# Mutating a minibinder against a DUF1937 protein

The target is a DUF1937 domain-containing protein from Hyphomicrobiales.

Target sequence: MTSRGNPKKVSRLLYLACPYTHPDPSIRKMRFDAATSAAAALIKLGYVVYSPITMTHPIDLVLAGQENTLGSDYWVEFDETFMDRCDEIVVLEIDGWRQSSGVQREIQHFLTNGKPIWSLSADLEIKDYGTVAAV

Starting minibinder: MTLDEIIEILLKNFKSVEVVARFDKAAAVVQITSKKEYEKLAKIFGKKKAWPQKNGKYYFVFLDSDDKDFVELVEKHLKQ

Predicted starting complex, target first:
Amino acid sequence: MTSRGNPKKVSRLLYLACPYTHPDPSIRKMRFDAATSAAAALIKLGYVVYSPITMTHPIDLVLAGQENTLGSDYWVEFDETFMDRCDEIVVLEIDGWRQSSGVQREIQHFLTNGKPIWSLSADLEIKDYGTVAAV
Amino acid sequence: MTLDEIIEILLKNFKSVEVVARFDKAAAVVQITSKKEYEKLAKIFGKKKAWPQKNGKYYFVFLDSDDKDFVELVEKHLKQ
């Protein structure tokens, strides 16, 4: 596998999946911090990465201060729009990730579209789990 | 029941099953190439855990040994 320091590495767009939703805002903040740290680590390795949690957590804080009528269907379509444009998923394995319906939906999306899956441990070690080739 | 035990049961009962991703101690994805075998697994586990690829070449099941409902289904339908 040829990856580090190669301009070809920046042509692949990674989707960083991380659990977020939790009734305790301190846990949402912790998950935001973990996702953002993981995204930074991937960027330092030469990847181009989209971190939905890093983008949406500050927006969530703004919306929480306002009357908000956007439902879960909007946010599912919002996420799918980004996932469709990403080439591969990286699953951040922090506490709670297996129980996250959002993370499971994201894994399902990439698998069913024949896109590669990767795992990133909480210690930020990339694992090569690979999956079916894209169409 | 451990993830490895669940994987062993699946490999014993199905010929077209292959592990294609392991995440941690409790989670993995298996790939199935036989439509007949997938239909059995999908009937057992449902759409939340069993997913066909859009092009119809592969099928997947998400395994979670910490999901008690999932483990119960494995024990009930697949364990001999």

All structures and binding outcomes here are computer predictions, not measurements.

1. The first variant carried the binder mutations A21S/Q31A/F60L/F62Y. A21 and Q31 had grazed the target's Y129 and V132, respectively, while F60 had rested on its L111 and V132, and F62 on its W97 and Q104. The variant scored far below the starting design and was dropped. No reliable binding pose emerged, and the loss could not be traced to any one mutation.

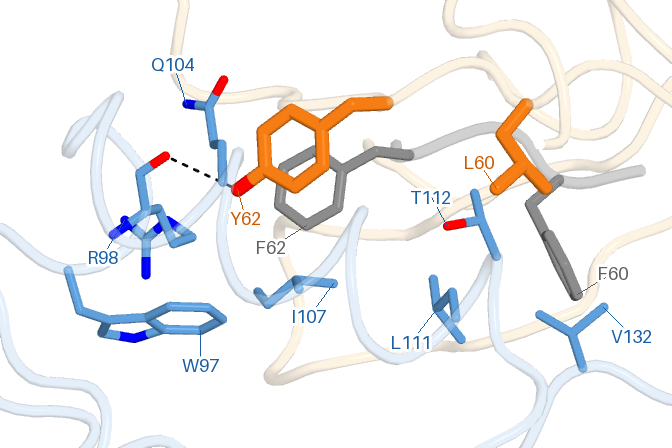
F62Y and F60L near the target's W97, Q104, L111 and V132, with old side chains in gray, new ones in orange and target residues in blue. Throughout, dashed lines are the polar contacts of just the one model drawn; the text counts only contacts that most of the models share.

2. Next came A21L/D24N/A27L/K49Q. Binder D24 had hydrogen-bonded to target W97 and formed a salt bridge with R98. A27 had sat against both, while A21 brushed Y129 and K49 brushed Q104. Predicted affinity was far lower, with no convincing pose. Leucines may have crowded spaces suited to alanine, though the lost charges could also have mattered.

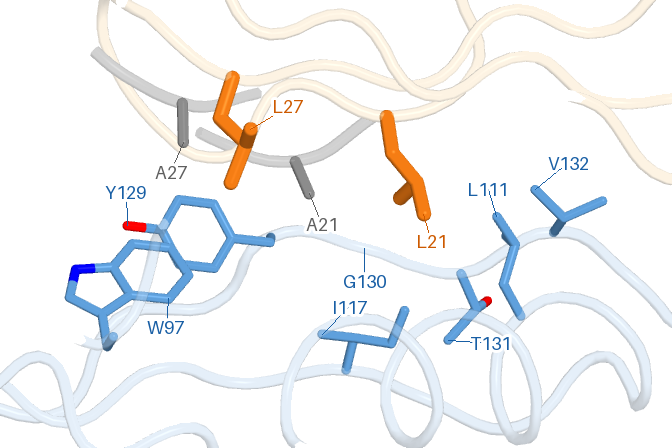
A21L and A27L with the target's W97, L111, I117 and Y129.

3. K49I changed a binder loop lysine that only just reached target Q104. The mutation was expected to hurt binding and was set aside. The isoleucine made no lasting target contact, suggesting that a hydrophobic side chain had little to gain here.

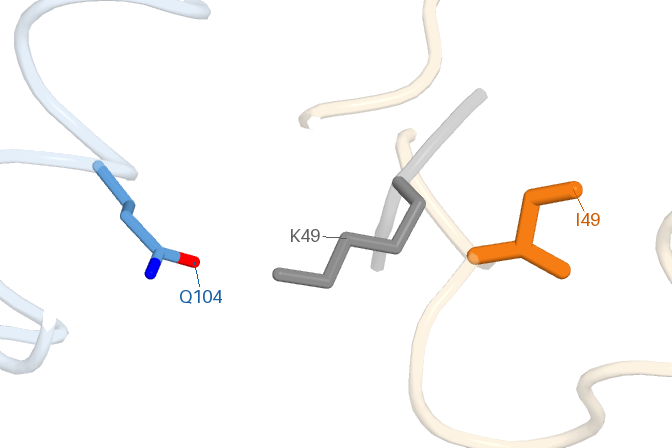
K49I beside target Q104.

4. In V20I/K25G/V29I/S34D, binder V20 had skimmed the target's Y129, G130 and T131, and V29 had leaned on L111. Neither K25 nor S34 had a steady partner. This variant scored above the starting design and became the best design so far. I20 now packed against target V132, I29 stayed on L111, G25 grazed R98 and D34 remained out of contact. Binder F23 also reached target S119. The larger isoleucines may have filled the hydrophobic surface better, but no mutation was tested separately.

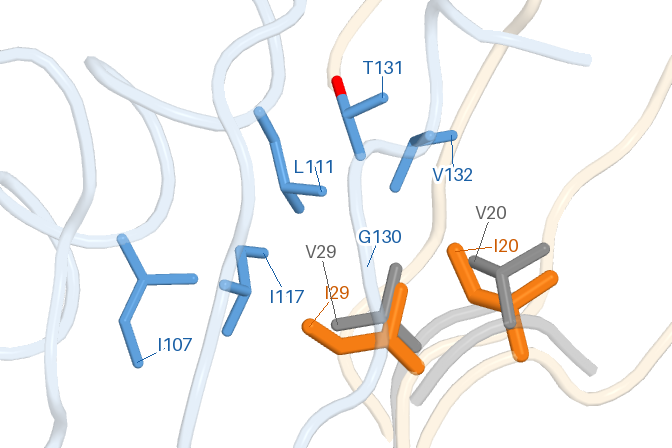
V20I and V29I near the target's L111, T131 and V132.

5. A21V/F23T/Q53E/K54Q altered both sides of the interface. Binder F23 had nestled among the target's V91, E93, W97, I117 and S119, and A21 had lightly touched Y129. Q53 had lain against target T112, with which K54 shared a backbone hydrogen bond. The set was predicted to weaken binding greatly and gave no dependable pose. Threonine could hardly cover the same surface as phenylalanine, but any of the mutations might have been responsible.

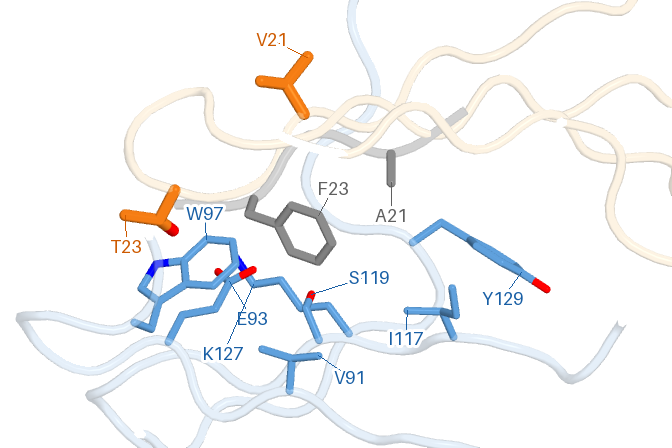
F23T and A21V among the target's V91, W97, I117 and Y129.

6. K49E reversed the charge of the binder lysine at the edge of target Q104. Predicted affinity was lower than for the best design so far. E49 found no steady partner, and binder W51 lost a hydrogen bond to target Q108, although D24 gained contact with R98 and K54 bonded to N113. Since isoleucine had also scored lower, the lysine's charge or reach may have been useful, but its faint contact explained little.

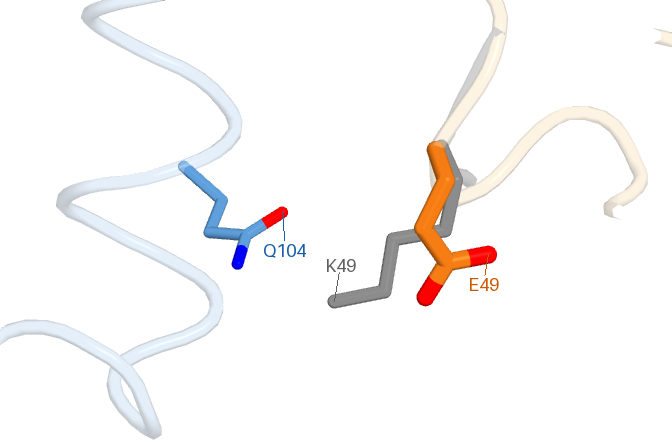
K49E beside target Q104.

7. A21V was then tried alone, at the binder strand position that brushed target Y129. It was predicted to be very harmful, leaving no credible pose. Next door, binder R22 made a backbone hydrogen bond to Y129, and a branched side chain may have obstructed that close approach. This mutation could by itself have accounted for variant 5, and the serine and leucine tried here had also been in variants that scored far lower.

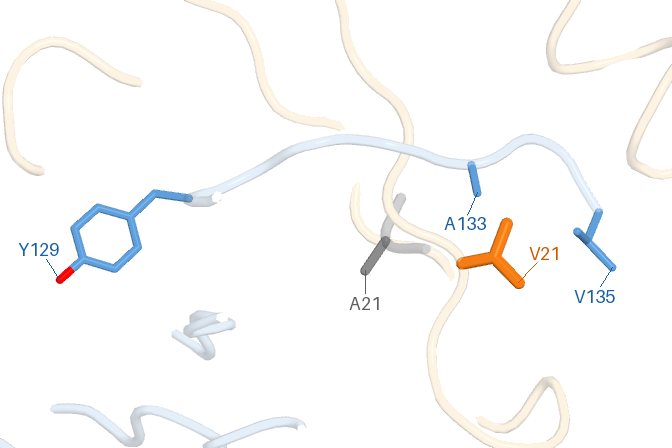
A21V with the target's Y129, A133 and V135.

8. W51P replaced a binder tryptophan that lay across the target's helix at I107, Q108 and L111 and hydrogen-bonded to Q108. The variant scored far below the best design so far. Proline touched Q108 and T112 but lost I107, L111 and the hydrogen bond. Its small ring probably covered too little of the helix, and it may also have distorted the binder's strand.

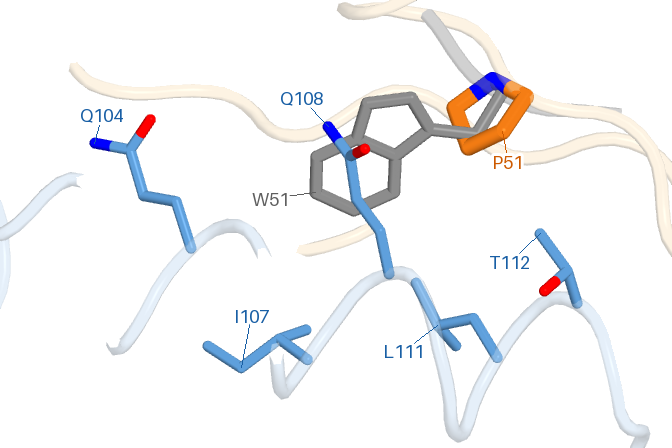
W51P against the target's I107, Q108, L111 and T112.

9. F60Q put a polar amide in place of the binder phenylalanine resting on target L111. It was expected to hurt binding badly. Glutamine still reached L111, but binder W51 lost its contact with I107 and its bond to Q108, and now touched T112. The aromatic ring likely both suited the leucine and helped hold W51 in position.

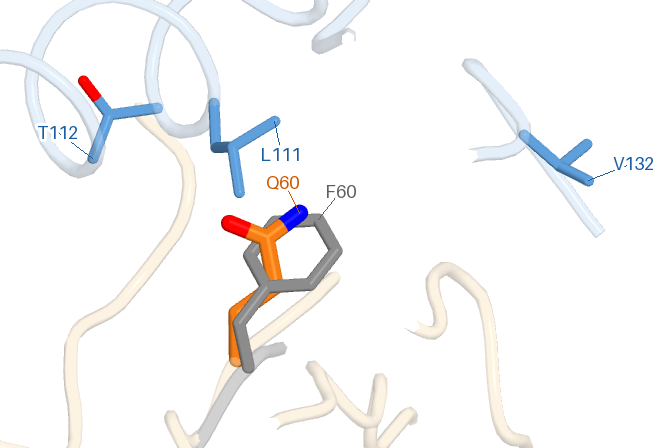
F60Q near the target's L111, T112 and V132.

10. F23I/D24K/K49R/D64I touched binder F23, in its hollow around target W97 and I117, and K49, near Q104. It also replaced D24, which by now bridged to target K127 and bonded to E93 through the backbone, and D64, which paired with target R98. Predicted affinity was much lower, and no reliable pose was found. Removing acids that faced positive residues was a plausible cause, as was losing the F23 ring.

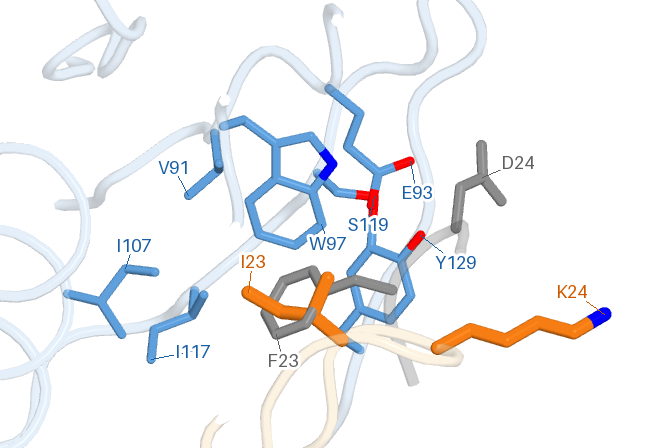
F23I and D24K near the target's E93, W97, I117 and S119.

11. Q31M changed a binder strand residue that had no steady target contact at this stage. It was predicted to strengthen binding and joined the best design so far. Methionine just reached target V132, binder K54 gained a hydrogen bond to N113, and D24 no longer sat close to the like-charged E93. A flexible, nonpolar side chain may have suited the valine's surroundings better than an amide.

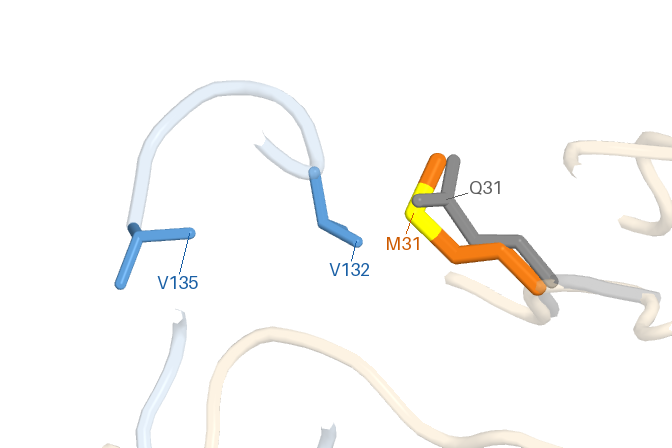
M31, introduced by Q31M, near the target's V132 and V135.

12. L11K/E18K/F60Y combined mutations at two binder positions out of contact with the target and one at F60, which now touched both L111 and V132. The variant scored about level with the best design so far and was not kept. Y60 held on to L111 but not V132, and neither lysine engaged the target. Unless the lysines masked a cost, tyrosine was tolerated, consistent with a preference for an aromatic ring.

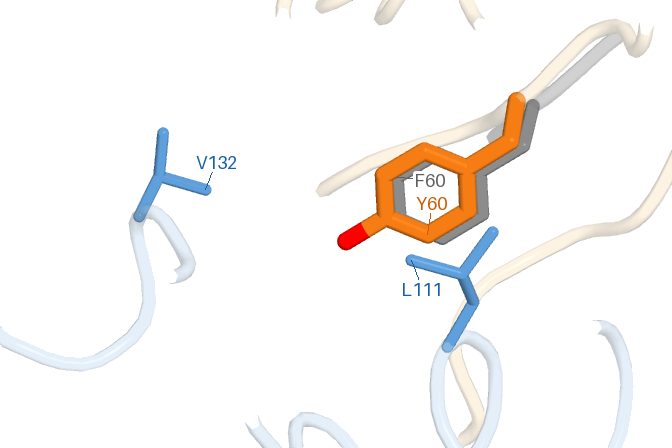
F60Y with the target's L111 and V132.

13. M31A shortened the binder methionine that grazed target V132. Predicted affinity was far lower. The pose shifted: binder I20 left V132, A21 left Y129, and R22 lost its backbone bond to Y129. Despite its light direct contact, a long side chain at 31 appeared to support this whole edge of the interface.

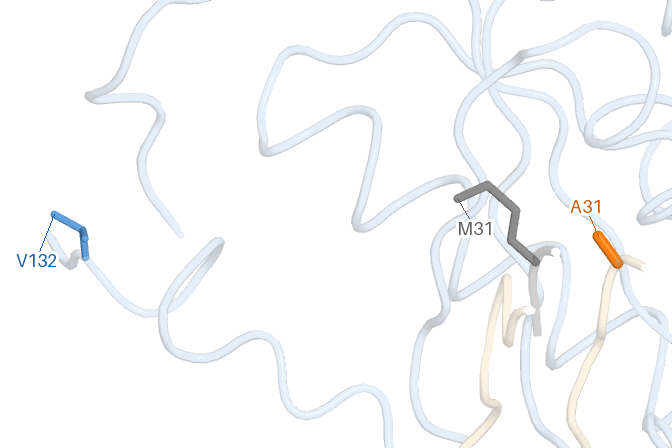
M31A beside target V132.

14. D24P/W51K/Y58T came next. Binder D24 had hydrogen-bonded to the target's E93 and W97 and paired with R98. W51 had covered I107, Q108 and L111, and Y58 had rested on A133. The combination was predicted to weaken binding severely, and no trustworthy pose remained. Losing the tryptophan fitted the W51P result, though the other mutations may have contributed.

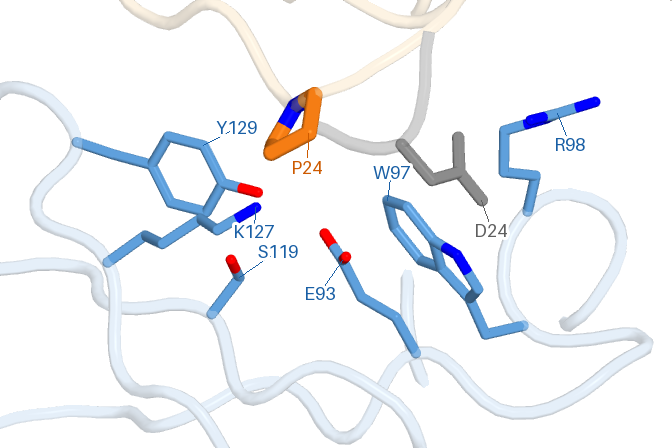
D24P near the target's E93, W97, R98 and K127.

15. D24P/W51F/P52D/N55F altered the same binder aspartate and tryptophan, along with P52, which skimmed target T112, and N55, which had no stable contact. It scored far below the best design so far, again without a convincing pose. Proline at 24, shared with the previous variant, may have disrupted the loop's backbone bonding, so this did not settle whether phenylalanine could stand in for W51.

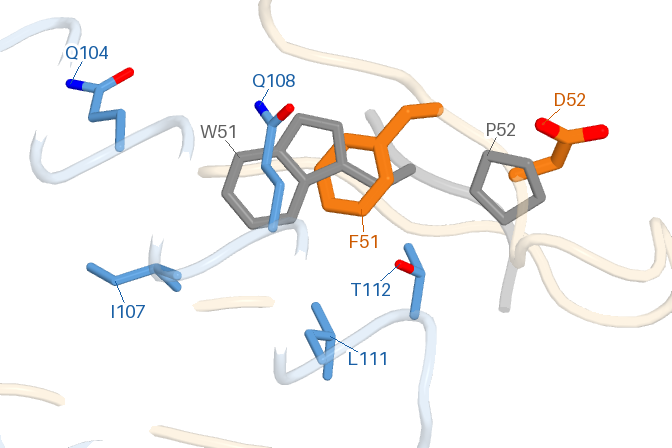
W51F and P52D along the target's Q108, L111 and T112.

16. In L11K/A26P/Q53S, binder L11 had been clear of the target, A26 had rested on target R98, and Q53 had touched T112 while bonding to the backbone of L111. The set was predicted to be helpful and was carried forward. P26 stayed on R98, S53 only grazed T112, and K11 made no contact. Binder D24 traded W97 and R98 for a salt bridge with K127, close to E93. Proline may have stiffened the loop, but the contacts did not clearly explain the gain or single out a mutation.

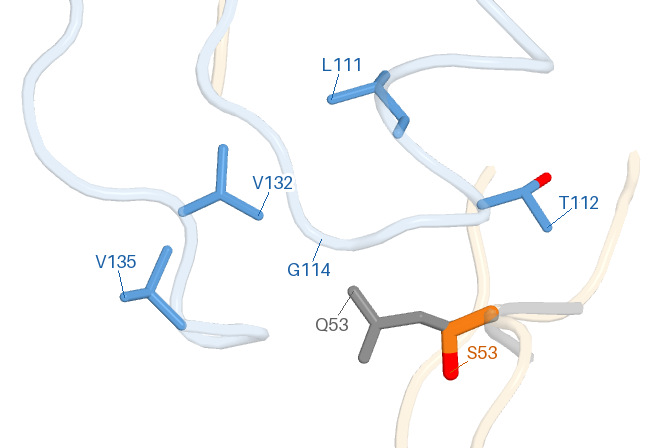
Q53S near the target's L111, T112 and G114.

Variant 16 was the best design overall and scored far above the start, with a confidently predicted interface. It carried L11K/V20I/K25G/A26P/V29I/Q31M/S34D/Q53S.

Final sequence: MTLDEIIEILKKNFKSVEVIARFDGPAAIVMITDKKEYEKLAKIFGKKKAWPSKNGKYYFVFLDSDDKDFVELVEKHLKQ

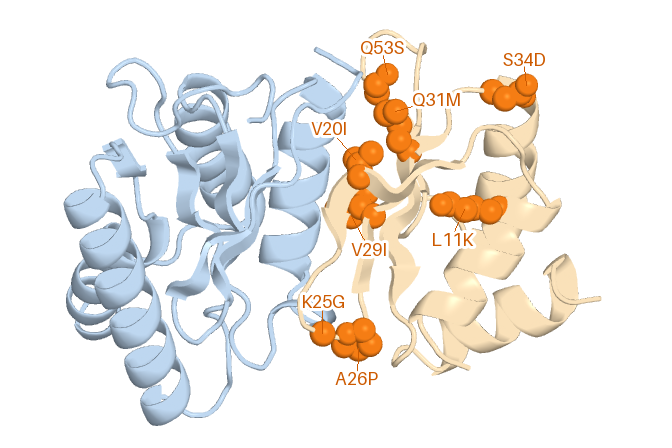
The final complex, with the target in pale blue, the binder in pale orange and side chains that differ from the start as orange spheres.

For this target, the predictions favor a binder that covers the helix around Q108 and L111 with large aromatics: tryptophan at 51 and phenylalanine, or possibly tyrosine, at 60. Near the target's Y129 and V132, they favor a small alanine at binder position 21, an intact backbone bond from R22 and a long, nonpolar methionine at 31. Isoleucines at 20 and 29 added or kept hydrophobic contact, though they were only tested within a group.

Around target W97, the best model used binder F23, A27 and F62. Acidic side chains met the target's positive charges, with D64 and D66 at R98 and D24 at K127, while binder K54 anchored its backbone to T112. None of these positions was tested alone, so their roles are less certain.

The predictions argue most clearly against valine at binder position 21, alanine at 31, proline at 51 and glutamine at 60, and less strongly against replacing K49 with isoleucine or glutamate. Even light contacts deserve care, since binder positions 21 and 31 hardly touched the target, yet one mutation at either upset the predicted pose.